The target is a pyocin activator PrtN family protein from Xanthomonadales, or possibly one domain of it: MRMFLIACEYGSTTVPLARCAELFGYSPDEAAKRAARAALPVPAFRCGSQKSPWLINVEDLADYLENQRRQALQEWRKVNGPTYQLS

The starting design is a 93-residue minibinder: SKDLKQLAKDLRKLEKLSDEFLKADDKEAKKLKPKIRKLTIDIYKKALKYAKRNPKQARFYGLVAKDLKNFLEDLDNAPDSELKQVVRDFWDV

In silico complex, binder last:
Amino acid sequence: MRMFLIACEYGSTTVPLARCAELFGYSPDEAAKRAARAALPVPAFRCGSQKSPWLINVEDLADYLENQRRQALQEWRKVNGPTYQLS
Amino acid sequence: SKDLKQLAKDLRKLEKLSDEFLKADDKEAKKLKPKIRKLTIDIYKKALKYAKRNPKQARFYGLVAKDLKNFLEDLDNAPDSELKQVVRDFWDV
């Protein structure tokens, strides 16, 4: 929910990359370096000058998190079988 | 947009009420739970309304509504001992 609140306050569907860098396993500085060379799992962009913060779309972030959850569930099922239900 | 600003105001109210819940003792938290639940339902209904009238942001409002619905289900189904963790997890990302 926090990422959606931040986007609503910005008046758009975008959030600062630095606030989400930990989700990708990076420090804010490392995330910015990867953004500059398009090496993040979601698109990042800047509005305005090169000193502007990197931004990501919250919908792309939500898709990334859902895909990661689905992949983890598929791997879990290989070990524990098909008897568990998604919650 | 005007709907994004209104949603921000409503989510800030829910955040403040959630912070009160997390700081409260068990007795006061039990009194706050119905207030959190009611506000969450109200925001959920608004998110669905905003999705219908804002086609360009419909997917965004749909994702907000899905998270609110999942939160409501967790509030209703979790034991009282886990409710603070449910509220923390809702705001964690």

The site centres on the target's N-terminal segment, where Met1, Phe4, Leu5, Ala7 and Cys8 present a nonpolar surface to binder helices 1, 3 and 4. Around it, target Arg2, Glu9 and Asp63 form salt bridges with the binder. All structures and outcomes here are computed rather than measured, and real binding may differ. Each variant is compared with the baseline, the best design up to that point.

In the Asp26Glu/Asp67His variant, predicted recognition of the target is poorer. Binder Asp26, in helix 2, has no persistent target contact, whereas Asp67, in helix 3, lies against target Phe4. The bulkier histidine may fit badly there, but the complex cannot be modelled reliably enough to tell.

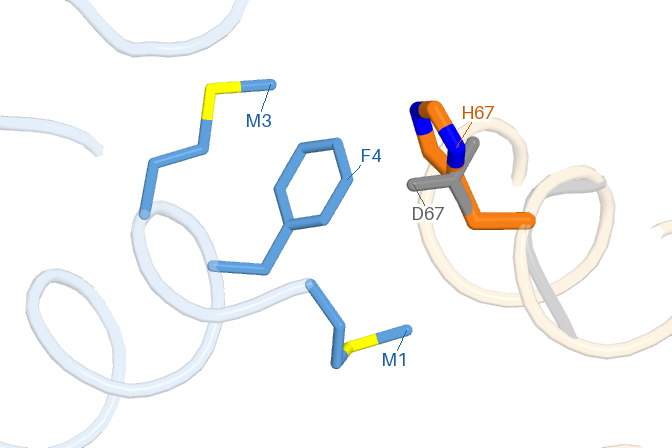
Asp67His superimposed on the baseline pose, with the old side chain gray, the new one orange, and target Met1, Met3 and Phe4 blue. Only one of the repeated predictions is pictured each time, with dashes for its possible hydrogen bonds; the text counts only contacts that most of the models share.

The Leu4Val/Gln57Leu/Phe60Lys mutant is expected to bind far less avidly than the baseline. Binder Leu4 originally touches target Cys8, loop residue Gln57 meets target Thr13, and Phe60, in helix 3, nestles among target Phe4, Ala7, Cys8 and Val58. No dependable pose emerges, but placing a charge in this nonpolar pocket is the likeliest cause.

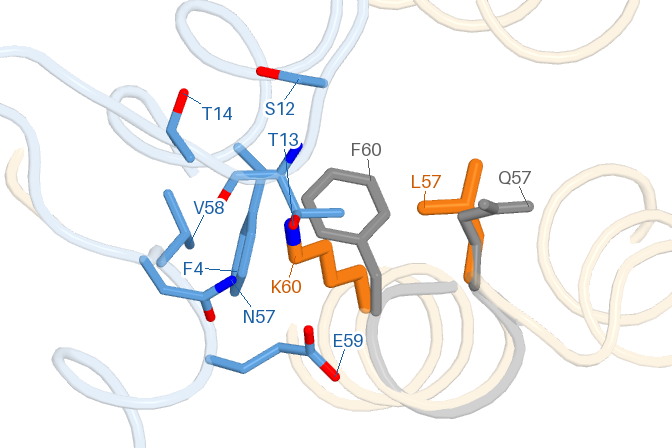
Phe60Lys and Gln57Leu on the baseline pose, near target Phe4, Thr13, Val58 and Glu59.

Predicted binding with Leu11Arg, Leu68Arg and Phe90Tyr worsens greatly. The original residues converge on target Met1 from three helices, and Leu11 also covers target Leu5. Two arginines would plausibly disrupt this hydrophobic cluster, although the variant's placement is uncertain and the substitutions cannot be judged separately.

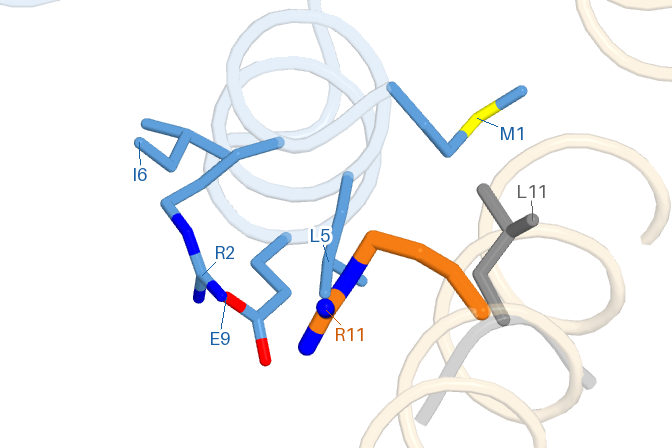
Leu11Arg on the baseline pose, near target Met1, Arg2 and Leu5.

If the binder acquires Glu15Leu, Glu82Gln and Asp89Val, the complex is predicted to be more stable, and all three are carried forward. Position 15, in helix 1, trades a salt bridge with target Arg2 for a glancing contact with target Leu5, while binder Arg12 no longer sits near the like-charged Arg2. Neither helix 4 position engages the target steadily, before or after. Reduced repulsion may contribute, but the contacts do not clearly explain the gain.

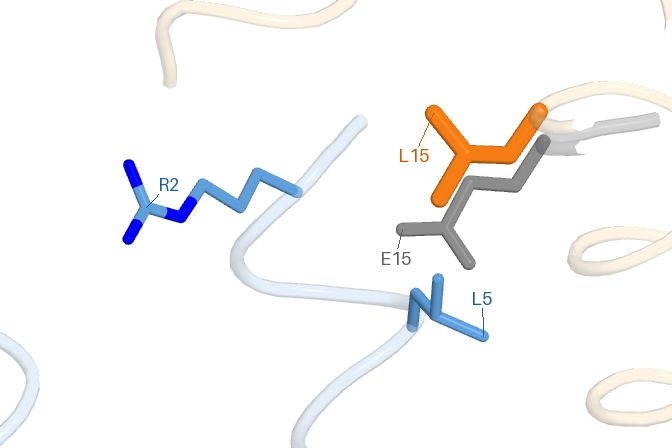
Glu15Leu beside target Arg2 and Leu5.

As for Leu11Lys with Arg59Met, predicted binding suffers severely, and no reliable pose is found. In the starting complex, binder Leu11 covers target Met1 and Leu5, and Arg59, in helix 3, pairs with target Asp63. A charge at position 11 is again suspect, though losing the arginine may also matter.

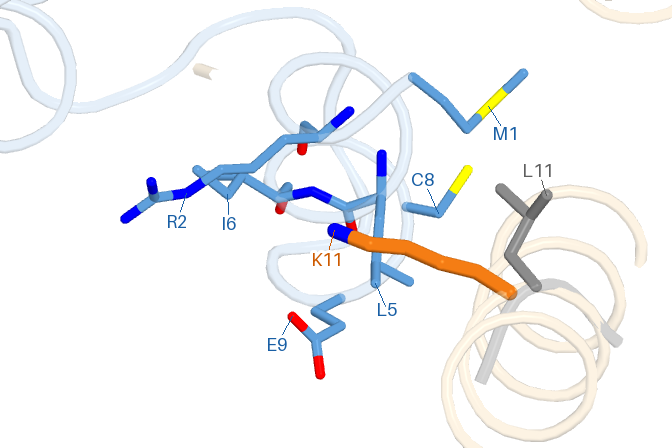
Leu11Lys on the baseline pose, near target Met1, Leu5 and Cys8.

Phe90Tyr alone counts as a predicted gain for binding and enters the baseline. This helix 4 residue keeps its packing and backbone hydrogen bond with target Met1 and now reaches target Arg69, a polar neighbour that probably suits the hydroxylated ring. Binder Lys66 and Asp67 gain salt bridges to target Glu66 and Arg69, respectively, although Leu11 and Leu68 lose contact with target Met1. The earlier setback involving Phe90Tyr therefore probably stems from the accompanying arginines.

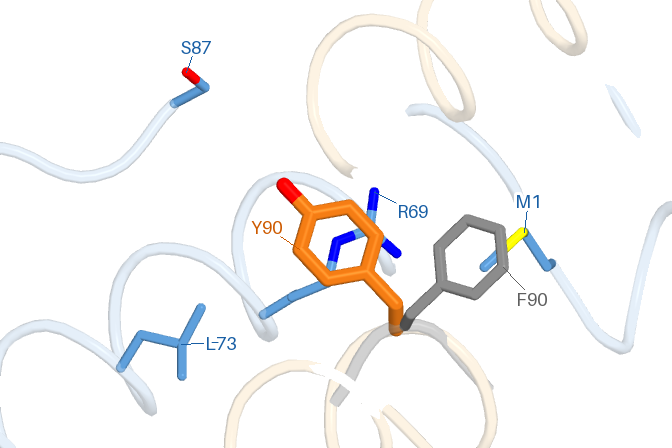
Phe90Tyr near target Met1, Arg69 and Leu73, with the old binder superimposed on the new pose.

In the Leu7Pro/Leu63Phe/Val64Asp variant, modelled recognition is far poorer. Binder Leu7 originally rests on target Cys8, and Leu63 and Val64 on target Phe4. Without a trustworthy pose, several explanations remain open: proline may distort helix 1, phenylalanine may crowd the interface, and aspartate may bury a charge.

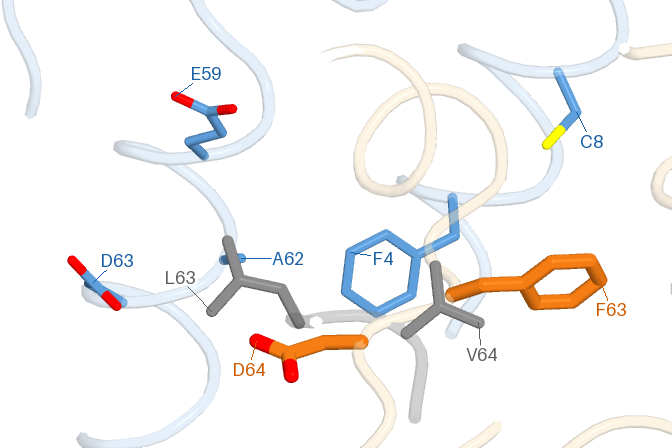
Leu63Phe and Val64Asp on the baseline pose, near target Phe4, Cys8 and Glu59.

The Phe60Arg/Pro79Ser/Gln82Glu mutant is predicted to bind much less avidly than the baseline. Binder Arg60 gains hydrogen bonds to the target backbone and a salt bridge with target Glu59, but abandons target Phe4 and Cys8. Loop position 79 shifts from target Tyr84 to Pro82, and Glu82 pairs with target Arg77 while leaving Trp76. The new polar contacts apparently cannot replace the lost aromatic packing.

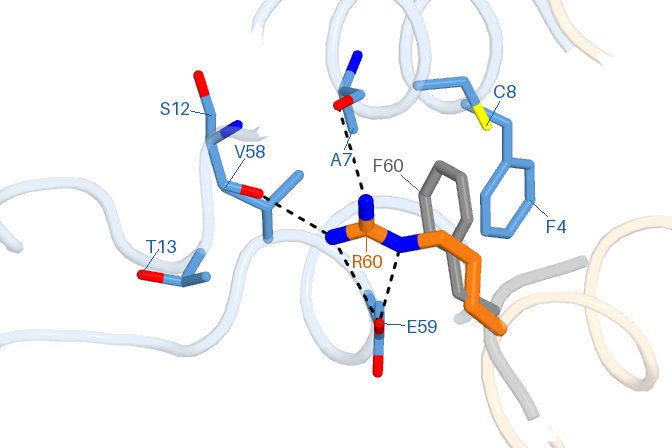
Phe60Arg among target Phe4, Ala7, Ser12 and Glu59.

Computed binding with Ala8Asn, Leu15Phe and Trp91Val worsens. In helix 1, Asn8 keeps target Cys8 but loses Glu9, and Phe15 remains as peripheral as the leucine. Binder Trp91, in helix 4, lies against target Met1 and Arg2, which the smaller valine only grazes, so reduced coverage of the N-terminus is a plausible cause.

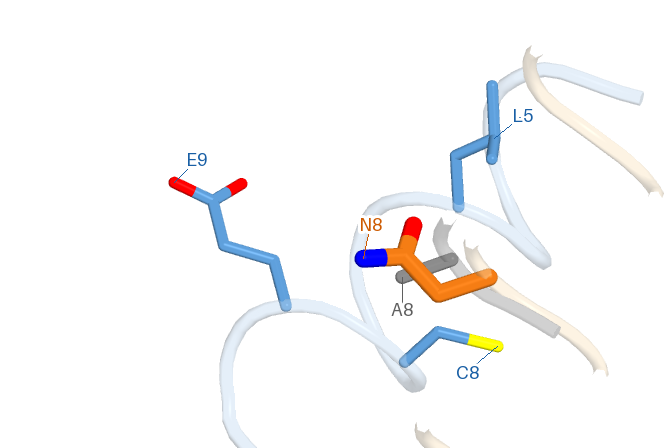
Ala8Asn beside target Leu5, Cys8 and Glu9.

Should the binder acquire Leu15Met, Arg59Met and Asp74Glu, the complex is expected to be far less stable. Met15 settles against target Leu5, and Met59 still touches target Glu59 but offers it no opposite charge. Position 74, in helix 3, exchanges contacts with target Leu86 and Ser87 for a salt bridge to Arg77. Either loss could matter, and both variants containing Arg59Met fare badly, though neither isolates it.

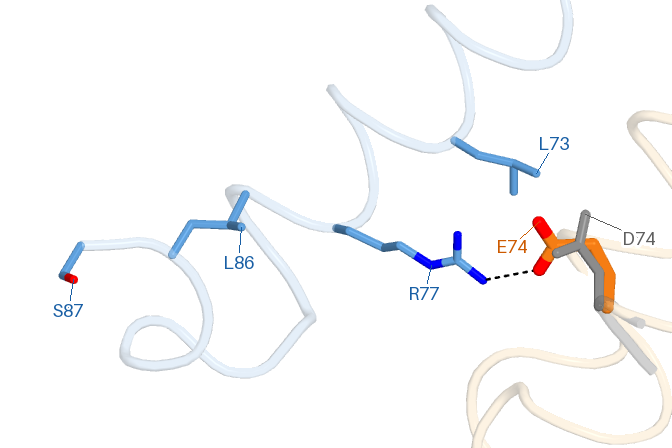
Asp74Glu near target Arg77, Leu86 and Ser87.

In the case of Pro34Lys with Asp67Ser, predicted binding improves, and both are retained. Position 34, in helix 2, makes no lasting target contact in either form. Ser67 stays against target Phe4 and hydrogen-bonds to target Glu66, giving up the aspartate's links to target Met1 and Arg69. A small neutral residue may suit this border between nonpolar and acidic surfaces, although removing a helical proline could also help.

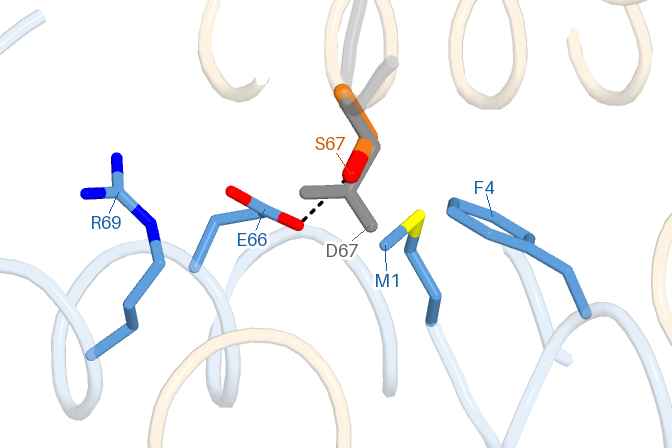
Asp67Ser among target Met1, Phe4, Glu66 and Arg69.

Lys66Tyr amounts to a predicted loss for binding. The helix 3 lysine has no steady partner in this baseline, whereas tyrosine lies against target Glu66 and hydrogen-bonds to target Arg70. These added contacts do not explain the decline, which may instead reflect a lost salt bridge between binder Asp92 and target Arg2.

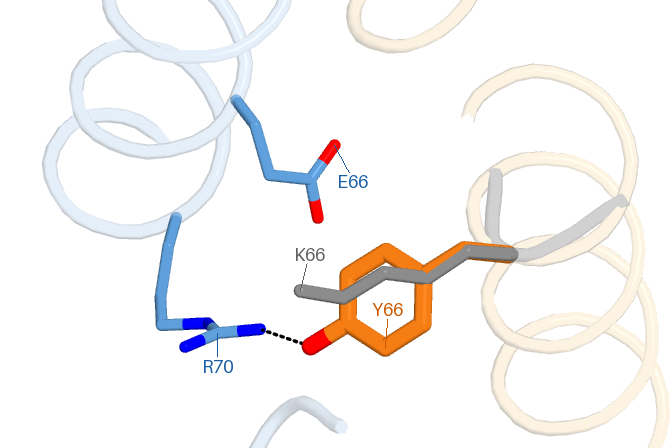
Lys66Tyr beside target Glu66 and Arg70.

In the Phe60Tyr variant, predicted recognition is far poorer. The tyrosine hydrogen-bonds to the backbone of target Phe4 but loses target Cys8 and Glu59, and binder Asp92 again parts from target Arg2. This isolated substitution suggests that the pocket tolerates even one added hydroxyl poorly, consistent with the lysine and arginine variants.

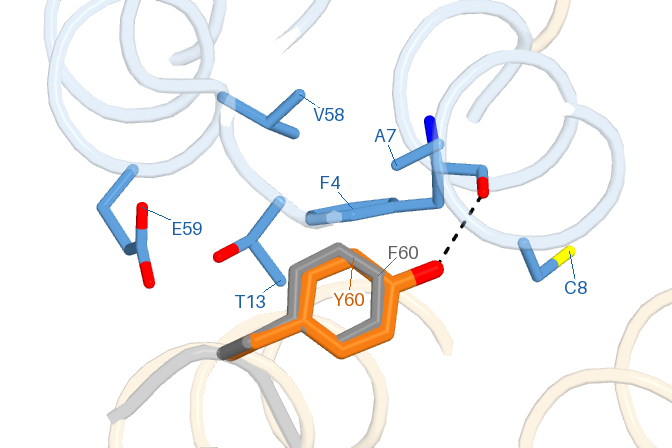
Phe60Tyr among target Phe4, Ala7, Cys8 and Val58.

Modelled binding with Leu4Phe, Leu11Tyr and Gln57Leu improves, making this variant the baseline. Binder Phe4 adds target Ser12 to its contacts with Cys8 and Gly11, while Tyr11 spans target Met1 as well as Phe4 and Leu5. Position 57 only brushes target Thr13 either way. The larger rings on helix 1 probably cover the site more fully.

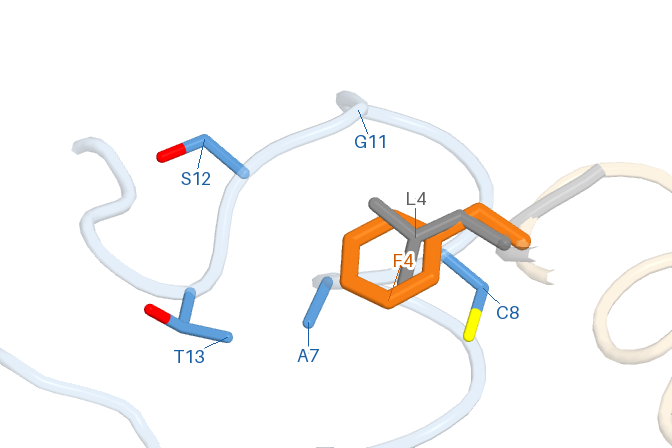
Leu4Phe near target Cys8, Gly11 and Ser12.

The Tyr11Leu/Leu57Asp/Tyr90Phe mutant is expected to bind far less avidly. Binder Leu11 loses target Phe4, Phe90 loses both packing and a hydrogen bond with target Arg69, and Asp57 remains marginal beside target Thr13. The result supports the value of the two tyrosines, although the new charge may share responsibility.

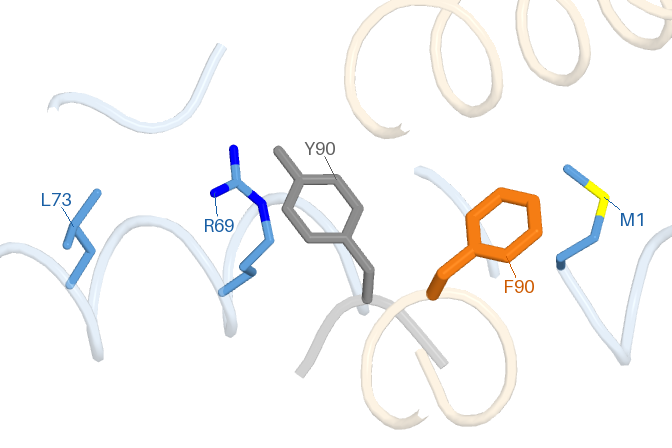
Tyr90Phe near target Met1, Arg69 and Leu73.

If the binder acquires Lys5Ala, Pro79Phe and Val93Glu, the computed complex is more stable, and all three are kept. Where the loop proline merely skims target Pro82, Phe79 lies across Gly81, Pro82 and Gln85. The binder's terminal residue leaves target Gln68 and Arg69 to form a salt bridge with Arg2. Position 5 has no persistent contact before or after, so the other two substitutions are the likelier contributors.

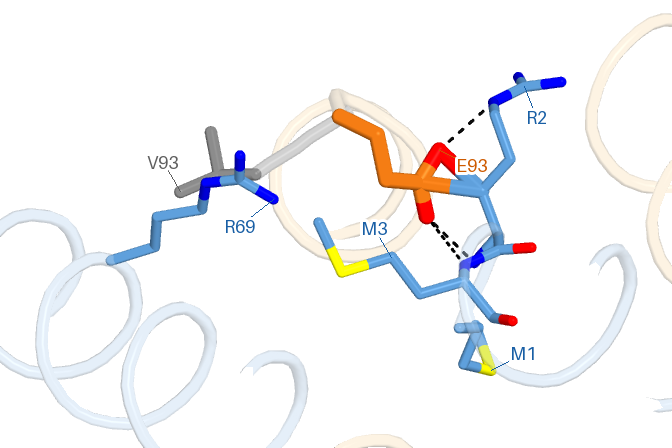
Val93Glu near target Arg2 and Arg69, with the old binder superimposed on the new pose.

This variant is the best overall, with a confidently modelled interface and far better predicted binding than the starting design: SKDFAQLAKDYRKLLKLSDEFLKADDKEAKKLKKKIRKLTIDIYKKALKYAKRNPKLARFYGLVAKSLKNFLEDLDNAFDSQLKQVVRVYWDE

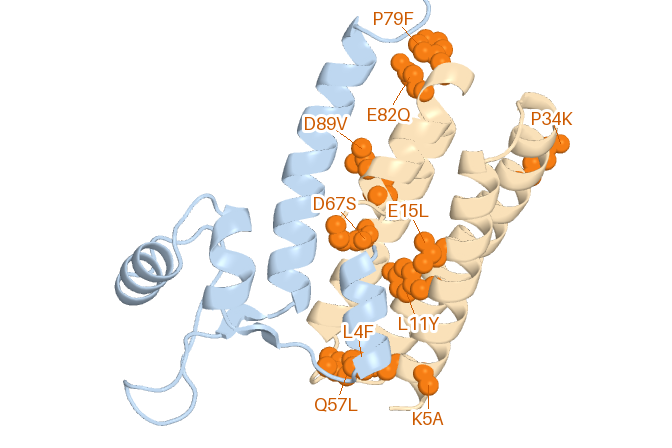
The final complex, with the target pale blue, the binder pale orange and side chains that differ from the start as orange spheres.

The predictions favor a binder that encloses the target's nonpolar N-terminal segment with uncharged side chains. On the binder, this means phenylalanine at 60, aromatic rings at 4 and 11, tyrosine at 90 and tryptophan at 91, supported by Leu7, Ala8, Leu63 and Val64. At the rim, they favor a small polar residue at 67, phenylalanine at 79 and complementary charges, with Arg59 facing target Asp60 and Glu93 facing target Arg2. Of these preferences, only those at 60 and 90 rest on single substitutions. They argue against polar groups at 60, charges at 11, 64 or 68, proline within helix 1 and a smaller residue at 91, and suggest that extra hydrogen bonds or salt bridges do not repay lost packing at the centre of the site.